The target is an RNase III domain-containing protein from Malpighiales.

Target sequence: MASCRFTVFALVVLSTYSLAQFGASRKLKSSPFESALDILQNQIGYTFKNIGYLRRAMTHSSFSQENNKALSILGSNVIDTSVSMYYLGKDIEISSKDLNRWISENAKVDTSCAVDGMRLGLHRVVRVSPKTNSTAPTVVCSAFRAIFGAIAIDTRKVDDAGSVFWNVHCSEVGRVMDM

Starting binder sequence: KSELLDEVRQLLMQLARKFEKDGGSSDFTAQILPAFIRYFADNDDDDDDADEEDLYYARQTLKVILS

In silico complex, binder last:
């Protein structure tokens, strides 16, 4: 029955990572998913007052009835508003055709939204059913959008969510938010 | 289920070997690996199995990291 789990490897890995964390049981420790949410908050530079909004944002509709679809809708509006505010603030005389083009470019799933979401590693954070591919552009993009919907609800300020969007998104404005 | 937990632990051991060999090639891997180890390492809780949702998430995420 040896069926070793290579406990030697487990002990070595545990000895390089502290076991000072205490809980009498697994239930007292942060789950890997909750830890991924903490890492994500650090990456986007925003700490949620109600972490439940981020948890919902990182829950695909394949996983639960309480999922990110509504937050993704709000997040799309936040992004469109933020893009509009940026370009009109830069040039109030921008044509409606050009503004619509910039909004459309930032809304593209495969070339903007999912790219930003993959850069944040959302494919490693979002919860999906076993039959759903967490790396699919539509899955990653809805999670990305839902972050900003969640921030807007948590702060009650669309402007705060828009600021976080610009901090994360650096591709189309010549890296204004890179710094 | 114990079979799912065993699969997660095997994937975790595979990730740990890759991390040791590559020296932490990804900031996410380095930050998340301790959480996986703390949560899924061989505990002596016989009735406190990990939540099934946590097991599904762990399997999915470890496969994505290892791919």
């Amino acid at each position: 029955m040896a069926s070793c789990r290579f406990t030697v490897f487990a002990l070595v890995v545990l000895s390089t990572y502290s076991l000072a964390q205490f809980g009498a049981s697994r239930k007292l420790k942060s789950s890997p998913f909750e830890s991924a949410l903490d890492i994500l908050q650090n990456q986007i530079g925003y700490t949620f007052k109600n972490i439940g909004y981020l948890r919902r944002a990182m829950t695909h509709s394949s996983f639960s009835q309480e999922n990110n679809k509504a937050l993704s809708i709000l997040g799309s509006n936040v992004i469109d508003t933020s893009v509009s505010m940026y370009y009109l603030g830069k040039d109030i005389e921008i044509s409606s055709k050009d503004l619509n083009r910039w909004i459309s470019e930032n809304a593209k799933v495969d070339t903007s939204c999912a790219v930003d979401g993959m850069r944040l590693g959302l494919h490693r954070v979002v919860r999906v059913s076993p039959k759903t591919n967490s790396t699919a552009p539509t899955v990653v993009c809805s999670a990305f959008r839902a972050i900003f919907g969640a921030i807007a609800i948590d702060t009650r300020k669309v402007d705060d969510a828009g600021s976080v969007f610009w901090n994360v998104h650096c591709s189309e404005v010549g890296r204004v938010m890179d710094m | 289920k114990s079979e799912l937990l065993d699969e997660v632990r095997q994937l975790l051991m595979q990730l740990a070997r890759k991390f040791e060999k590559d020296g932490g090639s990804s900031d996410f891997t380095a930050q998340i690996l301790p959480a996986f180890i703390r949560y899924f390492a061989d505990n002596d809780d016989d009735d406190d199995d990990a939540d099934e949702e946590d097991l599904y998430y762990a399997r999915q995420t470890l496969k994505v990291i290892l791919s």

All structures and effects on binding described here are computed, not measured.

Candidate 1 applies p.Gln31Ser + p.Tyr39Ala + p.Glu53Val to the starting binder, the first incumbent. Binder Gln31 rests on target Ile39, Tyr39 lies against target Arg26, Ser31 and Pro32, and Glu53 meets target Phe63 and forms a salt bridge with target Arg127. The variant's predicted grip is far looser than before, so the incumbent stays. No reliable bound arrangement emerges, plausibly because an aromatic surface and a charge pair disappear together.

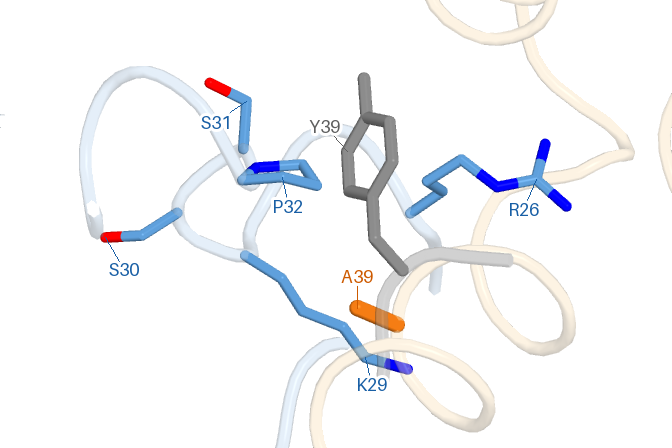
The p.Tyr39Ala change is overlaid on the earlier pose, with the old side chain gray, the new one orange, and target Arg26, Ser31, Pro32 and neighbors blue. Each close-up shows one of several predicted models, with close polar atoms joined by dashes; some don't hold up in repeat predictions, and the text doesn't count them.

Candidate 2 is p.Leu33Val + p.Phe36Leu + p.Asp42Ser. Of these binder residues, only Phe36 has a steady partner, target Pro32. The changes are expected to leave the binder holding less tightly and are dropped. The binder shifts, its Leu36 still meeting target Pro32, while its first helix gains contacts with target Phe6 and Phe9 and its Thr61 leaves target Arg124. Leucine may cover the proline less well than a flat ring does.

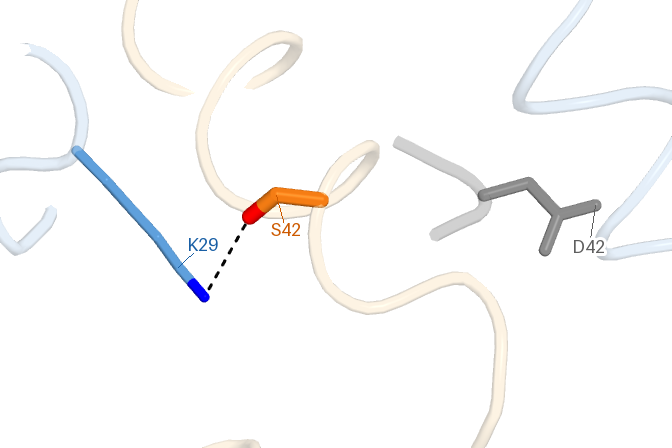
The p.Asp42Ser change appears beside target Lys29, with the old binder overlaid on the new pose.

Candidate 3 is p.Ile32Thr + p.Ala35Gly + p.Ala50Phe. Binder Ile32 sits against target Ser35, Ala36 and Ile39, while Ala35 grazes target Pro32 and Ser35, and Ala50 grazes target Arg26. The combination is predicted to hurt binding greatly and is discarded. Its placement on the target is uncertain. Threonine reduces the nonpolar surface and glycine tends to loosen helices, so both could undermine the second helix.

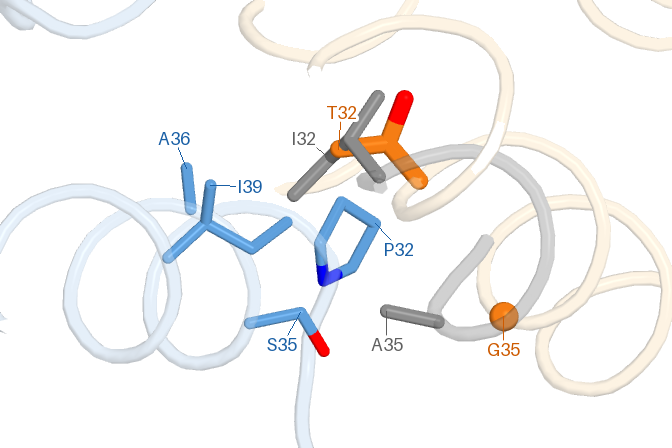
The p.Ile32Thr + p.Ala35Gly changes are shown with target Pro32, Ser35, Ala36 and Ile39.

Candidate 4 is p.Arg38Ala + p.Asp48Glu + p.Ala50Ile. Binder Arg38 only brushes target Gln21 and Lys29, and the other two brush target Arg26. The modelled grip is far tighter, and this variant becomes the incumbent. In a shifted pose, binder Ala38 makes a backbone hydrogen bond to target Lys29, Ile50 leans on target Arg26, and Glu48 has no lasting partner. Removing a positive charge near lysine may allow a closer approach. The first helix gains the same contacts as in candidate 2, so those alone are unlikely to explain the improvement.

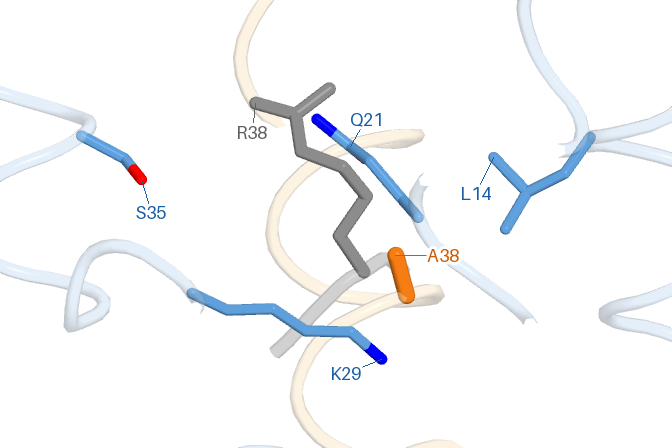
The p.Arg38Ala change is shown among target Leu14, Gln21, Lys29 and Ser35.

Candidate 5 is p.Arg9Trp + p.Asp45Tyr + p.Val64Tyr. Binder Arg9 touches target Phe6 near the like-charged Arg26, Asp45 has no steady partner, and Val64 meets target His123 and Arg124. By prediction, the changes leave the binder attached far less tightly, and they are dropped. No dependable pose is found; the bulky rings may not fit.

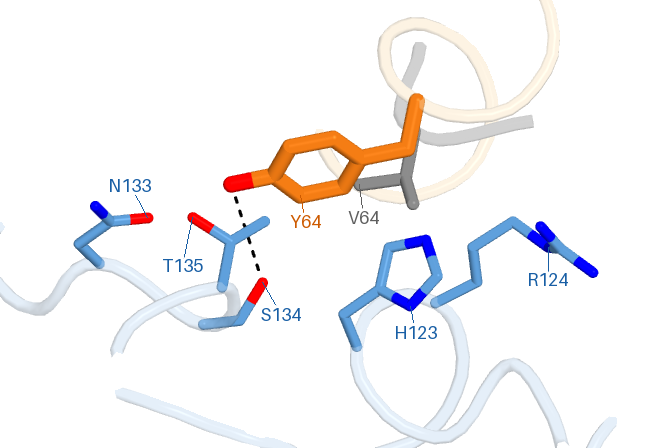
The p.Val64Tyr change is shown near target His123, Arg124 and Ser134.

Candidate 6 is p.Ser26Asp + p.Asn43Asp + p.Thr61Val. Binder Ser26 skims target Arg124, Asn43 skims target Phe22, and Thr61 hydrogen-bonds to the backbone of target Arg124. The set helps computed binding and is carried forward. Binder Asp26 now forms a salt bridge with target Arg124, and binder Gln60 gains a hydrogen bond to the backbone of target Val128. These gains presumably outweigh the loss of the threonine's hydrogen bond and another between binder Asp42 and target Ser3.

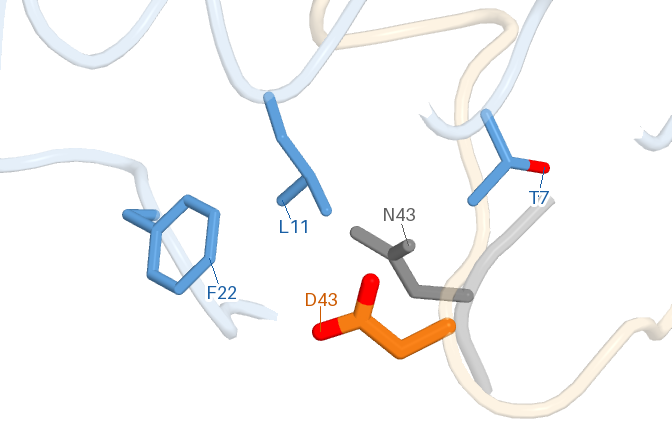
The p.Asn43Asp change is shown with target Thr7, Leu11 and Phe22.

Candidate 7 is p.Asp27Leu + p.Asp47Thr + p.Ile65Leu. Binder Asp27 makes no lasting contact, Asp47 grazes target Arg26, and Ile65 rests on target Arg124. The predicted grip is tighter than before, making this the incumbent. Binder Leu65 keeps the same partner, and the other new residues have none. A like-charge approach between binder Arg17 and target Arg5 disappears, but the contacts do not clearly explain the gain.

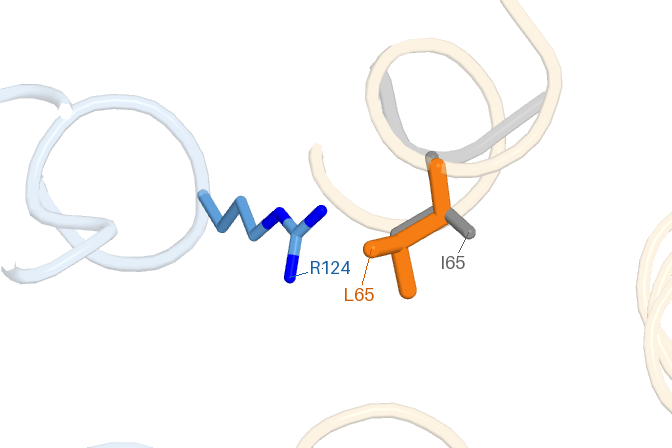
The p.Ile65Leu change is shown beside target Arg124.

Candidate 8 is p.Asp22Tyr + p.Ile32Met + p.Asp49Gly. Of the three, only binder Ile32 engages the target, at Ala36 and Ile39. The changes are expected to weaken the hold greatly and are not kept. Binder Met32 also reaches target Pro32 and Ser35, but binder Phe28 loses target Val125, and binder Ala38 loses target Leu14 and Lys29. The longer side chain may gain its contacts at its neighbors' expense.

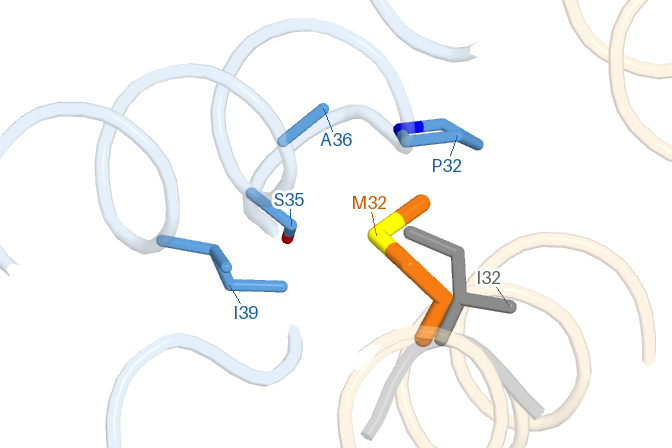
The p.Ile32Met change is shown with target Pro32, Ser35, Ala36 and Ile39.

Candidate 9 is p.Phe28Asp + p.Asp43Ile + p.Gln60Asn. Binder Phe28 nestles against target Ile39, Arg124 and Val125, Asp43 has no steady partner, and Gln60 hydrogen-bonds to the target backbone at Val126 and Val128. The combination sharply hurts modelled binding, and the incumbent stands. Binder Asp28 pairs with target Arg124, but binder Asp26 loses that salt bridge and binder Ile32 loses its packing. Binder Asn60 appears too short to reach the target backbone. The relocated charge pair probably cannot repay these losses.

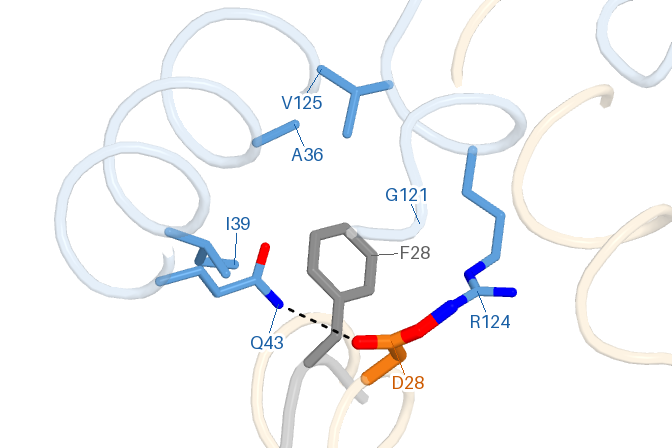
The p.Phe28Asp change is shown among target Ala36, Ile39, Arg124 and Val125.

Candidate 10 is p.Phe36Met + p.Ile37Met + p.Phe40Leu. Both binder phenylalanines press on target Pro32, while Ile37 fits against target Phe9, Ala10, Val13 and Leu14. The computed grip is far looser, and the variant is set aside. It has no well-defined pose. Since every replacement is nonpolar, the result suggests that shape matters as well as hydrophobicity.

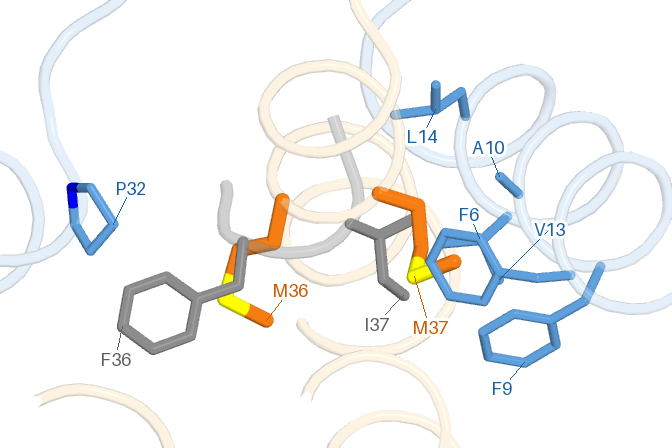
The p.Ile37Met + p.Phe36Met changes are overlaid on the earlier pose near target Phe9, Val13, Leu14 and Pro32.

Candidate 11 is p.Ile32Met + p.Glu53Leu + p.Val64Thr. Binder Ile32 contacts target Ala36 and Ile39, Glu53 contacts target Phe63, and Val64 contacts target His123 and Arg124. The binder is predicted to hold far less tightly, so the changes are dropped. Its Met32 spreads as before, its Leu53 retains target Phe63, and its Thr64 makes only glancing contacts. Binder Phe28 again loses target Val125, which casts suspicion on methionine, although no candidate tests it alone.

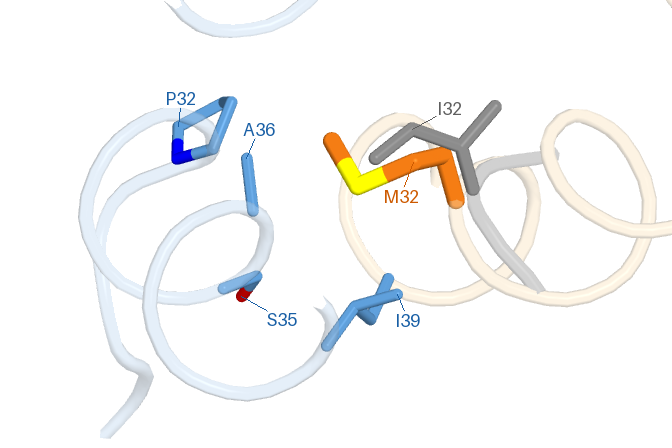
Target Pro32, Ser35, Ala36 and Ile39 are drawn around the p.Ile32Met change.

Candidate 12 is p.Arg9Ile + p.Phe19Ile + p.Asp54Asn. Binder Arg9 lies on target Phe6, Asp54 lies on target Pro32, and Phe19 has no regular target partner. The set is predicted to hurt binding severely and is discarded. Without a trustworthy pose, contacts cannot explain this, though binder Phe19 might support the binder's own fold.

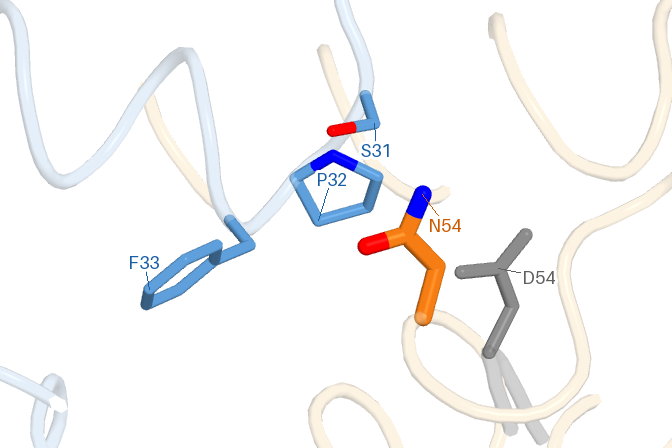
The p.Asp54Asn change is shown with target Ser31, Pro32 and Phe33.

Candidate 13 is p.Ile37Glu + p.Ala38Lys + p.Asp46Ala. Binder Ile37 occupies the nonpolar patch around target Val13, Ala38 meets target Leu14 and Lys29, and Asp46 brushes target Arg26. The modelled grip is much looser, and the incumbent stays. No convincing complex forms. Burying glutamate is probably costly, and lysine returns a positive charge to the vicinity of target Lys29.

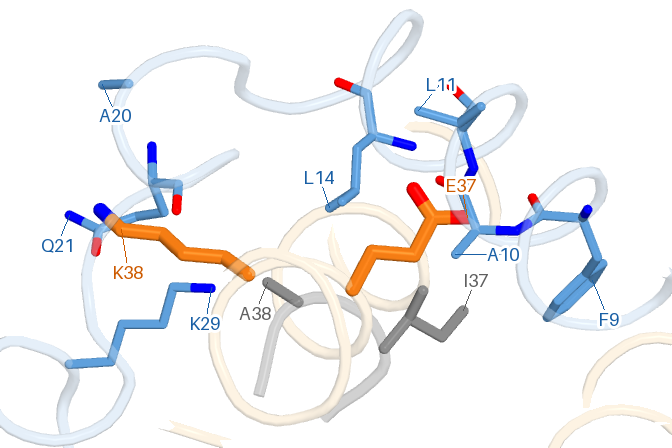
The p.Ile37Glu + p.Ala38Lys changes are overlaid on the earlier pose near target Phe9, Ala10, Leu14 and Lys29.

Candidate 14 is p.Arg9Pro + p.Leu12Phe + p.Tyr57Val. Binder Arg9 and Leu12 share target Phe6, while Tyr57 touches target Pro32, Phe33, Ala36, Val125 and Arg127 and hydrogen-bonds to that valine's backbone. The changes are expected to leave binding far weaker and are rejected. The pose is unresolved. Proline likely disrupts the first helix, and valine lacks tyrosine's reach and hydroxyl.

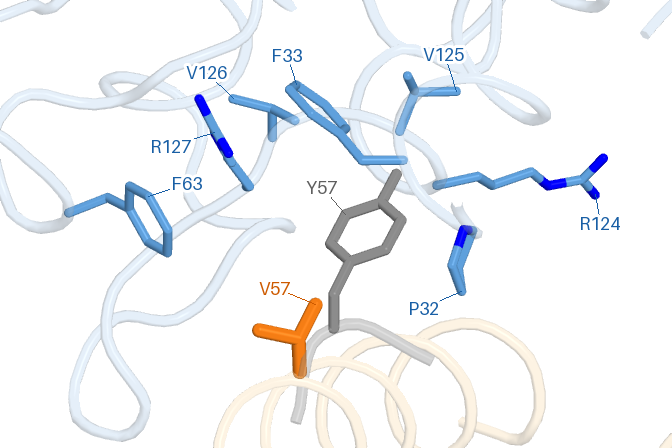
The p.Tyr57Val change is overlaid on the earlier pose among target Pro32, Phe33, Val125 and Arg127.

Candidate 15 is p.Phe28Val + p.Tyr39Ile + p.Gln60Glu. Binder Phe28 spans target Ile39, Arg124 and Val125, Tyr39 covers target Arg26 and Ser30 through Pro32, and Gln60 bonds to the target backbone. The combination badly hurts predicted binding and is dropped. The binder cannot be placed reliably, perhaps because two rings are lost and glutamate cannot donate hydrogen bonds as glutamine does.

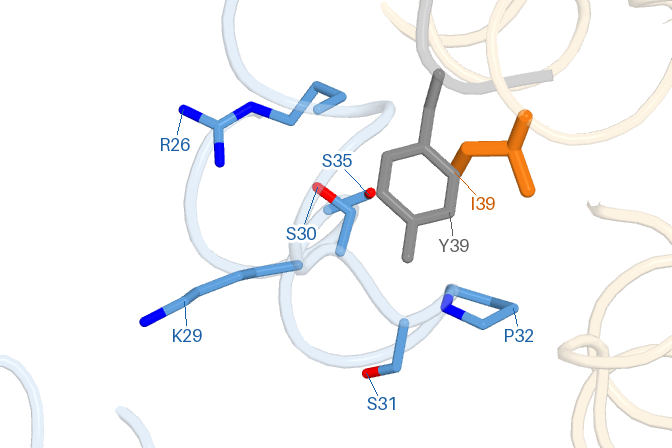
The p.Tyr39Ile change is shown with target Arg26, Ser30, Ser31 and Pro32.

Candidate 16 is p.Ile32Val + p.Tyr39Lys + p.Phe40Leu. Binder Ile32 meets target Ala36 and Ile39, Tyr39 lies between target Arg26 and Pro32, and Phe40 shares that proline. The computed grip is far looser, so the incumbent remains. The pose moves: binder Lys39 and Leu40 keep only the proline, Val32 just reaches target Ile39, and contacts with target Phe9, Leu14 and Arg26 are lost elsewhere. The replacements probably fill this surface less completely.

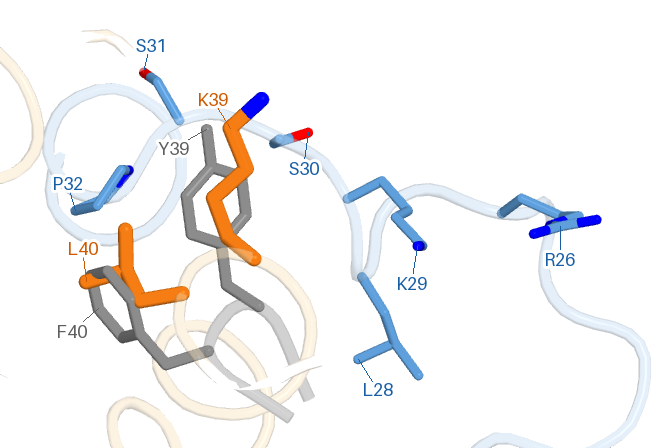
The p.Tyr39Lys + p.Phe40Leu changes are shown with target Arg26, Lys29 and Pro32.

The best design is candidate 7, which also carries the changes of candidates 4 and 6 and is predicted to bind far better than the starting binder.

Final sequence: KSELLDEVRQLLMQLARKFEKDGGSDLFTAQILPAFIAYFADDDDDTEDIDEEDLYYARQVLKVLLS

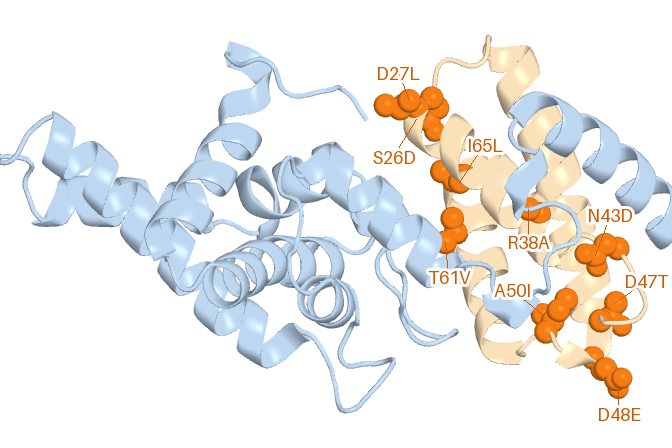
The final complex has the target in pale blue and the binder in pale orange, with side chains that differ from the start as orange spheres.

The predictions favor a closely fitted nonpolar interface, although changes made in groups leave each position's contribution an inference. On the binder, they favor aromatic rings at Phe28, against target Ile39, Arg124 and Val125, and at Phe36, Tyr39, Phe40 and Tyr57, around target Pro32. Branched nonpolar side chains suit binder Ile32, facing target Ala36 and Ile39, and binder Ile37, facing target Phe9, Ala10, Val13 and Leu14. The first helix covers target Phe6 and Phe9, while binder Val64 and Leu65 flank target Arg124.

Around this core, the favored binder has a small Ala38 near target Lys29, a nonpolar Ile50 against target Arg26, an acidic Asp26 paired with target Arg124, and Gln60 reaching the target backbone. The predictions disfavor sets of changes that shrink the aromatic residues, replace the central isoleucines with methionine, put charge into nonpolar patches, or introduce proline or glycine into helices.